Varying a nanobody against an archaeal UPF0033 protein

The nanobody in this study covers a mostly helical face of a UPF0033 domain-containing protein from Euryarchaeota. Proline, aromatic and aliphatic side chains make part of that face nonpolar, with a glutamine and several charged residues alongside. All structures here are models, and every effect on binding is a computed estimate that no experiment has checked.

The target sequence is: MELKLKQIEDGVFELDVRGNACPFPQIYTELALKKIGDARLEIITDNPPSARDLPIVLKKRGYQVESEKEGDHWRIKIWK

The starting nanobody is: EVQLVESGGGLVRAGGSLRLSCAASLRTFNFSILMRGWFRQDPGKEREFVAAIHIELESASYPDSVKGRFTISKDNARNAVYLQMNNLKPEDTAVYYCAVILVNLDTDKLSEYWGQGTQVTVSS

Predicted complex (target, then binder):
């Protein structure tokens, strides 16, 4: 499987991981962060455990994180 | 090439404990390890996630069904991963599979590798 990052603004990438349960949303998020360097990342997930836990893990690793529920999914915004 | 060998399964009474081990031989070119973990499977059902160590963010993750009872750990010197299972319940009965997820550094494609499985049976 190939990681599909979508550039939505200059320096901002979006990764849609809806349809994935643990542990895959975190796996894909880690790969995306490795590829984009210092750019901002927005993760789209419909998995409640991932929406709960990803912000916690990312904040412990020094990321700034904002999570927002958008209807039937969450958008998790990640930057440094 | 990736080879994974599980051990430590067996029969235990409800409330008991078991420790599973996974020895790995990881001879791969131009790959990075993203996750080492455990899945389990009941006959006729899809595999269920049990535990993972996420390499980049250095965290462990668990589904709510086992959180607080199961602990994943690793021993880099032995190239091994362990699953400590406490307070076992009959519903934990399954074949437990060790897993590794790699990414190809040239293509960003993920590959999943599985061991042969070890039976865990929890009796009342």
């Amino acid at each position: 499987m190939e990681l599909k990052l979508k550039q939505i603004e200059d320096g901002v990438f979006e990764l849609d991981v809806r349809g994935n349960a643990c542990p895959f949303p975190q796996i894909y998020t880690e790969l995306a962060l490795k590829k984009i360097g210092d750019a901002r990342l927005e993760i789209i997930t419909d998995n409640p455990p991932s929406a709960r836990d990803l912000p916690i893990v990312l904040k412990k690793r020094g990321y700034q994180v904002e999570s927002e529920k958008e209807g039937d999914h969450w958008r998790i915004k990640i930057w440094k | 090439e990736v080879q994974l060998v599980e051990s430590g399964g067996g029969l235990v009474r409800a409330g008991g404990s078991l420790r599973l081990s996974c020895a790995a031989s990881l001879r791969t070119f131009n790959f990075s390890i993203l996750m080492r973990g455990w899945f389990r499977q009941d006959p006729g059902k899809e595999r269920e996630f049990v535990a993972a160590i996420h390499i980049e963010l250095e965290s462990a993750s668990y589904p709510d069904s086992v959180k607080g009872r199961f602990t994943i750990s690793k021993d880099n010197a032995r190239n091994a991963v362990y699953l400590q299972m406490n307070n076992l319940k009959p519903e934990d009965t399954a074949v437990y599979y060790c897993a590794v997820i790699l990414v190809n550094l040239d293509t960003d494609k993920l590959s999943e590798y599985w061991g042969q499985g070890t039976q865990v049976t929890v009796s009342s």

Residues are numbered sequentially along each chain, without an antibody numbering scheme. The nanobody's CDR1 lies against target I27, while CDR2 stretches from target P23 and Q26 to E30, K34, V57, L58 and R61. CDR3 meets target F24, Y28, L31 and K35, and framework residues reach target C22, P23, R52 and D53. All mutations are in the nanobody. Each variant is built on and compared with the reference, the best design so far, which is initially the starting sequence.

With S59A+L110H, computed binding goes down. S59 in CDR2 hydrogen bonds to target Q26, which alanine cannot do without a hydroxyl. In CDR3, H110 keeps the leucine's contact with target Y28 and adds target M1. Nanobody L57 also loses its backbone hydrogen bond to target E30 and its contact with target L58. The cost cannot be assigned to either mutation alone.

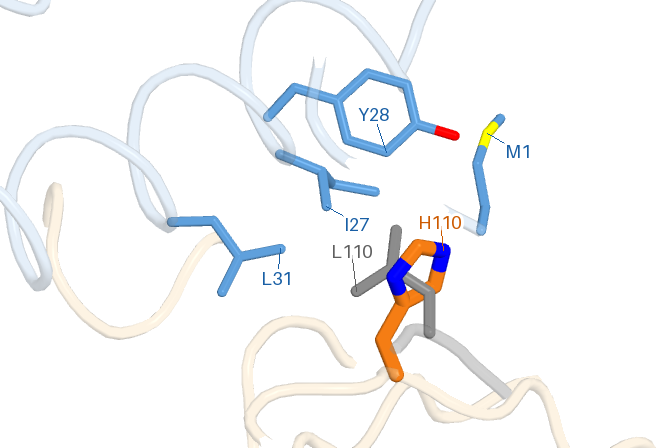
L110H near target M1, I27, Y28 and L31, with the old side chain in gray, the new one in orange and target residues in blue. Each close-up shows one of several predicted models, with close polar atoms joined by dashes; only those that persist from model to model count as bonds in the text.

L57I, in CDR2, ranks lower. The leucine lies against target E30, V57, L58 and R61. Isoleucine, which branches closer to the backbone, no longer reaches target V57 or L58, and its backbone hydrogen bond switches from target E30 to R61. The two side chains are equally large and similarly greasy, so shape is the likely issue.

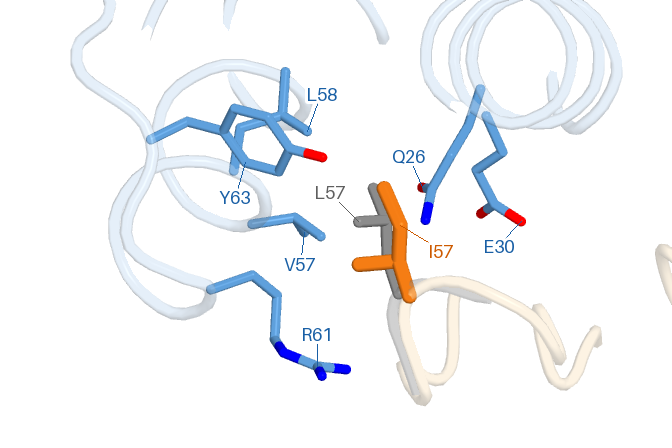
L57I with target E30, V57, L58 and R61.

H54G comes out far behind in the prediction. The histidine ring in CDR2 rests on target P23 and Q26, whereas glycine only grazes target Q26 and E30. Nanobody S59 loses its hydrogen bond to target Q26, and nanobody I101 leaves target F24. The ring probably both fills space and steadies the contacts around it.

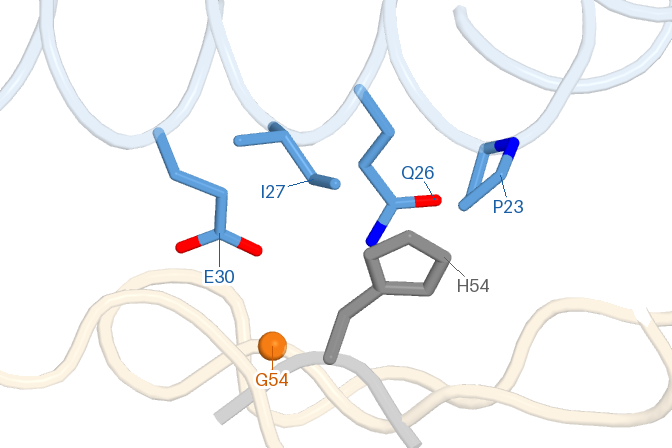
H54G with target P23, Q26, I27 and E30.

The CDR1 mutation S32R is predicted to be harmful. Serine only brushes target K34, and arginine puts a positive charge next to that lysine. Repulsion is a plausible cause, and the backbone hydrogen bond from nanobody L57 to target E30 disappears as well.

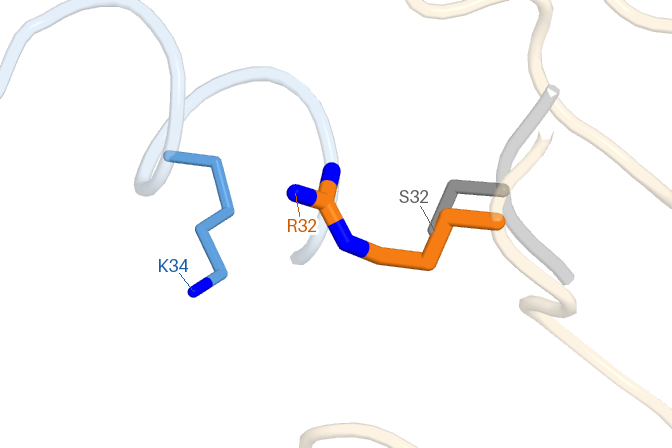
S32R beside target K34.

Under L57Y+E112Y, the modelled interface deteriorates sharply. Y57 hydrogen bonds to target R61 but gives up target V57 and L58, and its neighbor E56 comes away from target E30. In CDR3, Y112 settles against target F24, which the glutamate hardly reaches. The new contacts evidently do not pay for the losses, though each mutation's share is unknown.

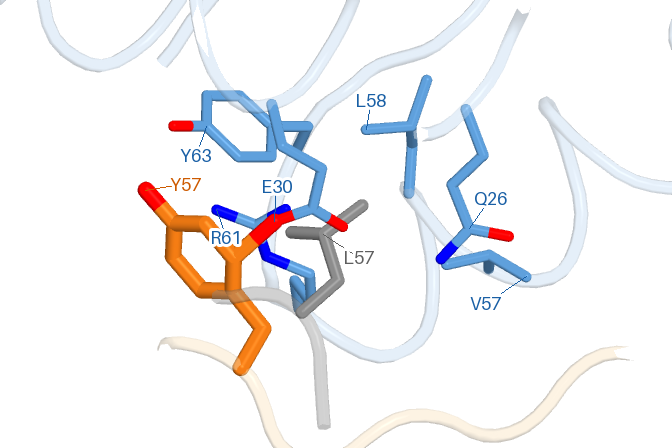
L57Y among target E30, V57, L58 and R61.

A52Y ranks much lower. The alanine in CDR2 sits just at the edge of target P23, and with tyrosine there the complex cannot be modelled reliably. That leaves no new contacts to read, but a reasonable guess is that the large ring has no room.

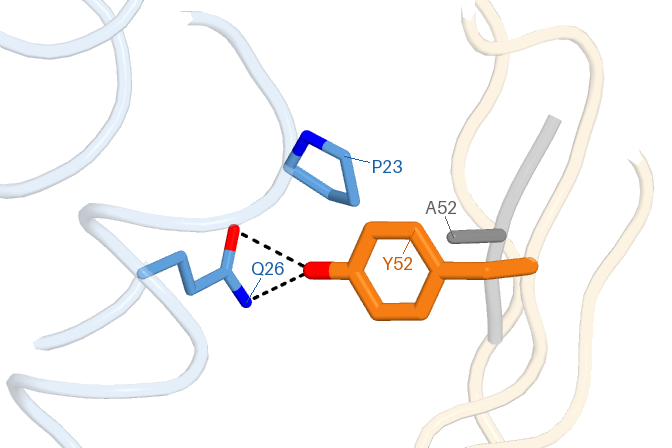
A52Y near target P23 and Q26.

D108G+L110I, both in CDR3, is predicted to be harmless but brings no clear gain, so the reference stays. Glycine gives up the salt bridge to target K35. I110 keeps target Y28, adds L31 and M1, and forms a backbone-to-backbone hydrogen bond with the latter. Either the salt bridge is worth little or the new contacts make up for it.

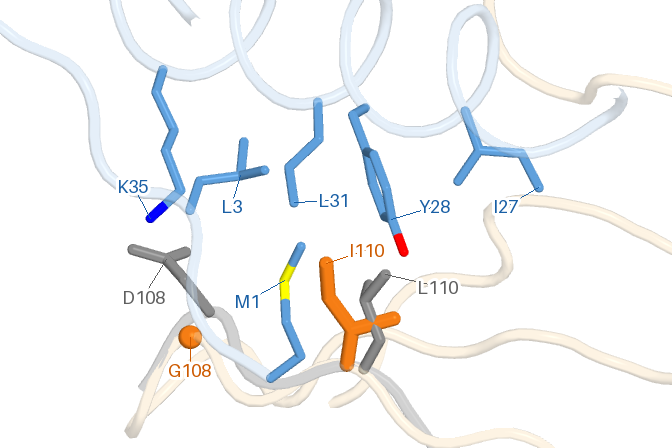
L110I and D108G with target M1, Y28, L31 and K35.

Computed binding goes down steeply for L34S+D108I. In CDR1, serine loses the leucine's hold on target I27, while I108 trades the salt bridge with target K35 for contact with target L31 and K34. The whole nanobody shifts, pulling its H54 off target P23 and Q26. Since the previous variant tolerates losing that salt bridge, suspicion falls on L34S, although it is not tested alone.

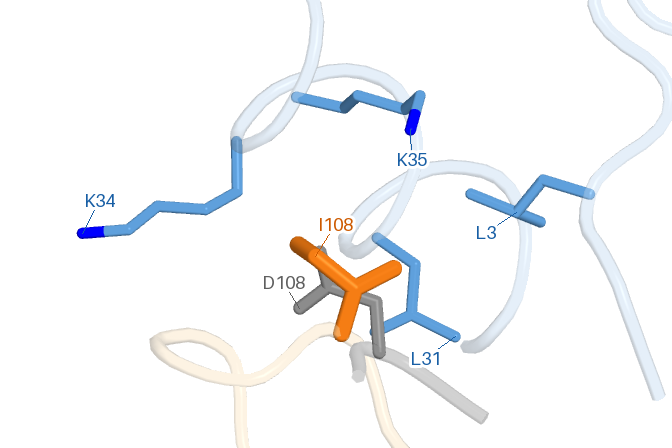
D108I near target L31, K34 and K35, with the old binder laid onto the new pose.

E56G+L57N comes out behind in the prediction. E56 in CDR2 has a backbone hydrogen bond to target E30 and a salt bridge with target K34, and glycine keeps no lasting contact. N57 hydrogen bonds to target E30 and touches R61, but leaves target V57 and L58. A short polar side chain seems a poor match for that nonpolar pair, though the glycine may contribute too.

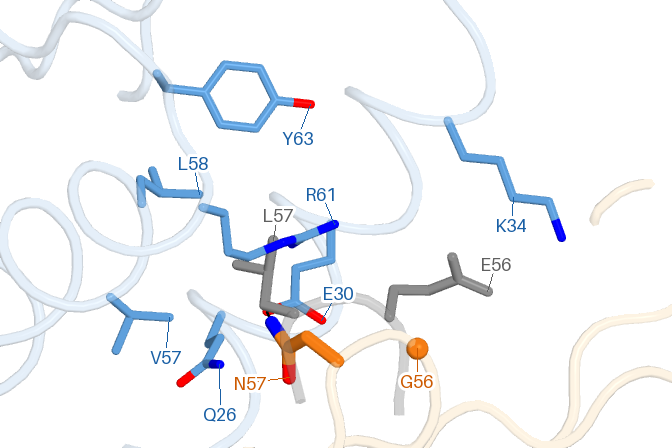
L57N and E56G with target E30, K34, V57, L58 and R61.

H54R is predicted to be very harmful, and the model finds no dependable placement for the nanobody. Arginine might look like a partner for nearby target E30. However, a long, flexible, charged chain is probably a poor substitute for a compact ring against target P23 and Q26.

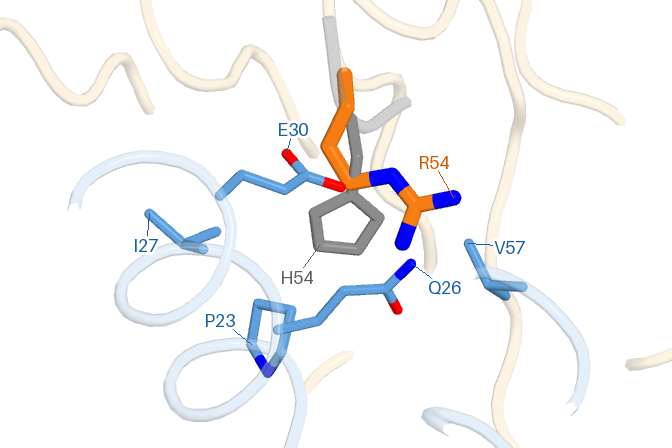
H54R with target P23, Q26, I27 and E30.

With E56D, computed binding is about unchanged, and the reference is kept. Aspartate preserves both the backbone hydrogen bond to target E30 and the salt bridge with target K34. Its negative charge also lies close to that of target E30, so an acid here may meet repulsion as well as attraction.

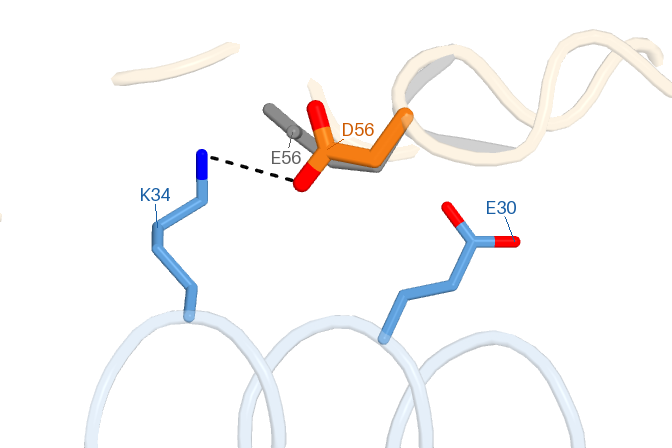
E56D with target E30 and K34.

L34R+S59A ranks far lower and yields no trustworthy model of the complex. It puts a charge where leucine touches the hydrophobic target I27, and it removes the hydroxyl that bonds to target Q26. Either could hurt, and there are no reliable contacts to separate them.

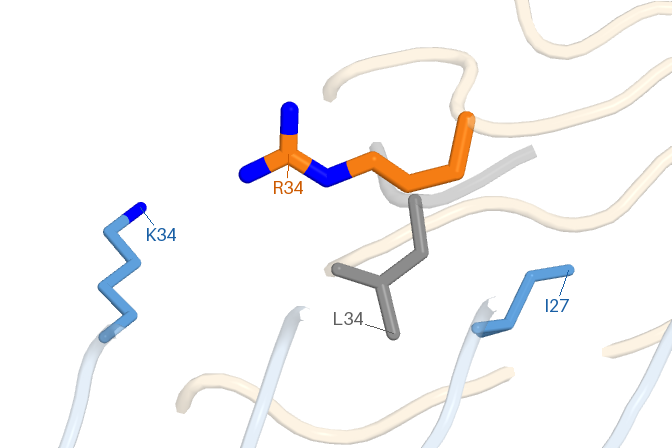
L34R near target I27 and K34.

For H54Q+D108Q, the modelled interface deteriorates badly, again leaving the nanobody's position uncertain. Glutamines replace the ring on target P23 and the acid paired with target K35. The earlier single mutations at position 54 make the missing ring the likelier cause, but this pair cannot prove it.

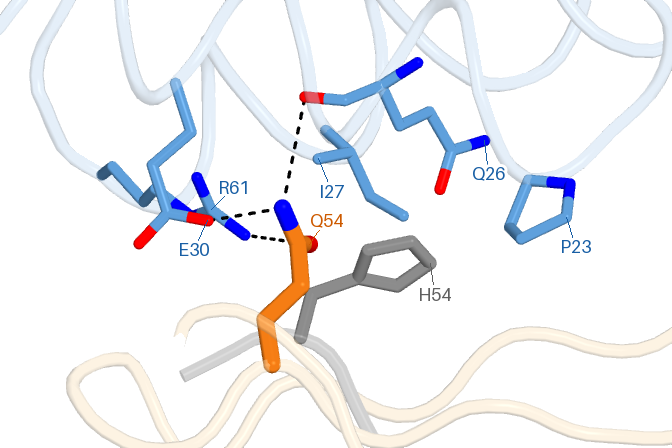
H54Q with target P23, Q26, I27 and E30.

L34G+D108G falls well behind in the prediction. G34 has no lasting contact in place of the leucine's with target I27, and G108 only skims target L31. The nanobody shifts, and its F39 and H54 both leave target P23. D108G is tolerated alongside L110I, so this again suggests that L34 helps hold the binder in place.

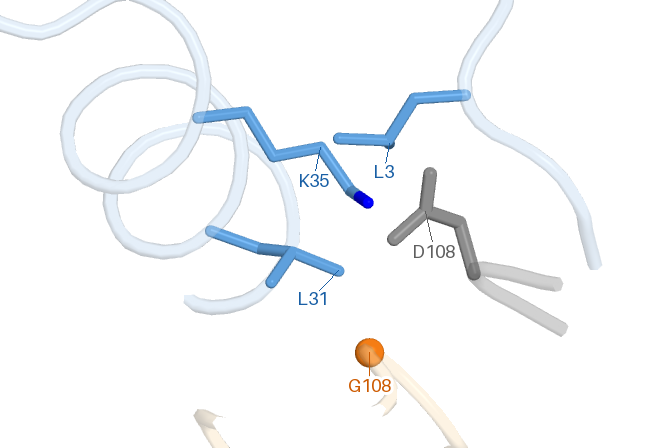
D108G near target L3, L31 and K35.

Computed binding goes down with L57I+L110F. Phenylalanine covers more than leucine does, touching target M1, L3, Y28 and L31 and making a backbone hydrogen bond with M1. I57 keeps target V57 this time, but still lacks target L58 and the hydrogen bond to target E30. L57I ranks lower by itself, and the extra CDR3 contacts do not rescue it.

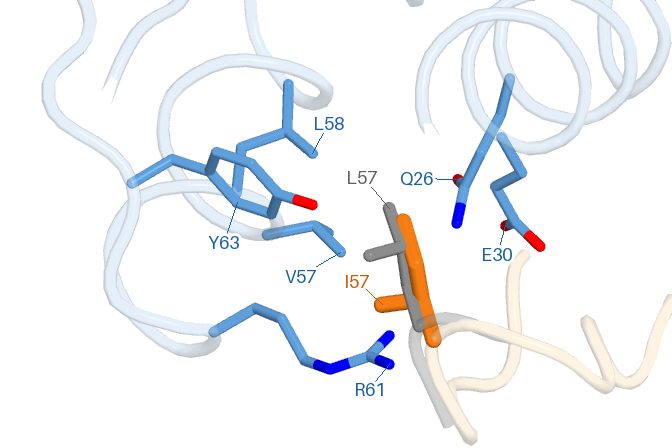
L57I with target Q26, E30, V57, L58 and R61.

F29S+H54Y comes out ahead in the prediction and becomes the new reference. Tyrosine keeps the histidine's contacts with target P23 and Q26 and extends to target I27. The gain comes despite the loss of framework salt bridges, from nanobody D64 to target R52 and from nanobody K67 to target D53. The larger ring is an appealing explanation, since position 29 in CDR1 has no stable target contact before or after. Still, neither mutation is tested alone, and F29S could act through the shape of its loop.

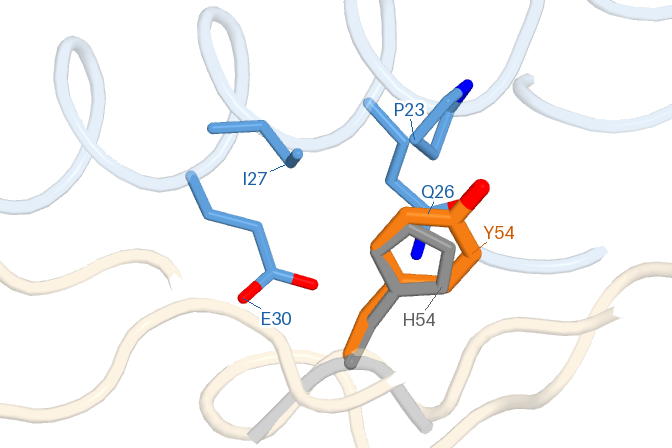
H54Y with target P23, Q26, I27 and E30.

M35L+L57W ranks about level with the new reference and is not carried forward. In CDR1, L35 keeps target I27 and adds P23. W57 retains target V57, L58 and R61 and reaches L33, but positions 56 and 57 both lose their backbone hydrogen bonds to target E30. Gains and losses may cancel. Unlike isoleucine, tyrosine and asparagine, tryptophan stays in touch with target L58, which hints that this contact matters.

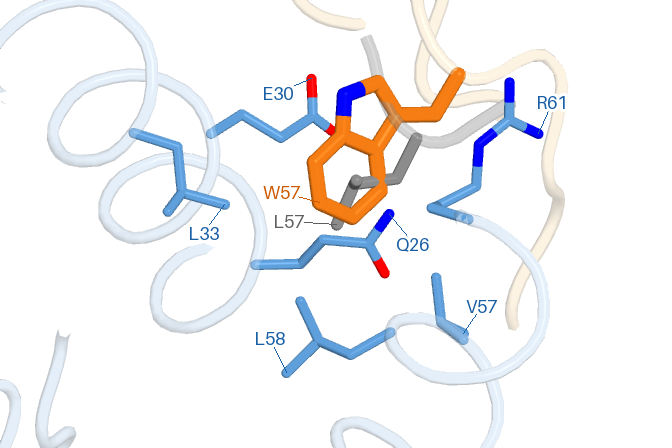
L57W with target E30, L33, V57, L58 and R61.

Y54S+S59T sends computed binding down a long way. S54 hydrogen bonds to target E30 but abandons the ring's contacts with target P23, Q26 and I27. T59 still has a hydroxyl, yet it loses the hydrogen bond to target Q26 and scarcely meets target V57. The result fits a need for a ring at position 54, though the threonine may share the blame.

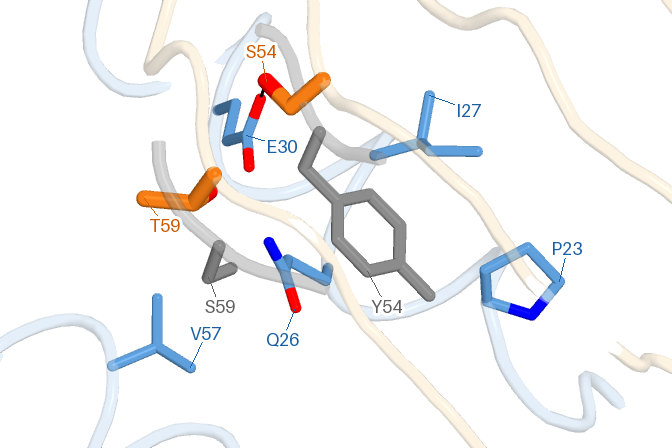
Y54S and S59T with target P23, Q26, I27, E30 and V57.

With E56I, the modelled interface improves, and this variant becomes the reference. Isoleucine keeps the backbone hydrogen bond to target E30 and still lies against target E30 and K34, although the salt bridge is gone. It plausibly fits against the hydrocarbon stems of those charged side chains without bringing a second acid near target E30. An exposed salt bridge often contributes little, because water competes for both partners.

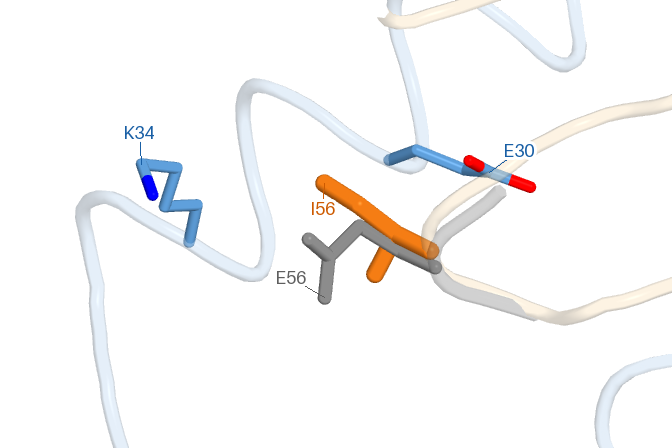
E56I with target E30 and K34.

The best design overall carries F29S+H54Y+E56I. It ranks higher than the start, and its interface is predicted with confidence.

Its sequence is: EVQLVESGGGLVRAGGSLRLSCAASLRTSNFSILMRGWFRQDPGKEREFVAAIYIILESASYPDSVKGRFTISKDNARNAVYLQMNNLKPEDTAVYYCAVILVNLDTDKLSEYWGQGTQVTVSS

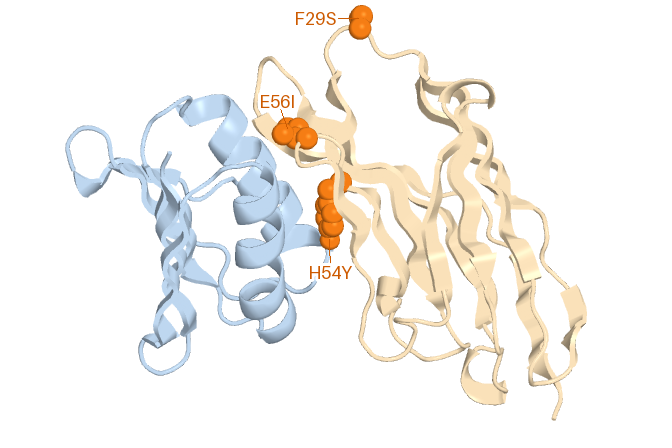
The final complex, with the target in pale blue, the nanobody in pale orange and the side chains that differ from the start as orange spheres.

On this target, the predictions favor close, well-shaped nonpolar contact, much of it from CDR2. They favor a ring at nanobody position 54 over target P23, Q26 and I27, with tyrosine in the best design. At position 56, isoleucine against target E30 and K34 does better than glutamate. Position 57 appears to need a hydrophobic side chain that reaches target V57 and L58, as leucine does, and as tryptophan does alongside M35L. L34 on target I27 and S59 bonded to target Q26 look worth keeping, although that evidence comes only from paired mutations.

Around this core, the best design retains framework F39 and F49 on target P23, and I101, V103 and L110 from CDR3 on target F24, L31 and Y28. The salt bridges from nanobody positions 56, 64, 67 and 108 seem negotiable, since each is lost in some variant that holds level or improves. The predictions argue against a tiny or flexible polar residue at 54, isoleucine at 57, a bulky ring at 52, and a positive charge at 32 beside target K34.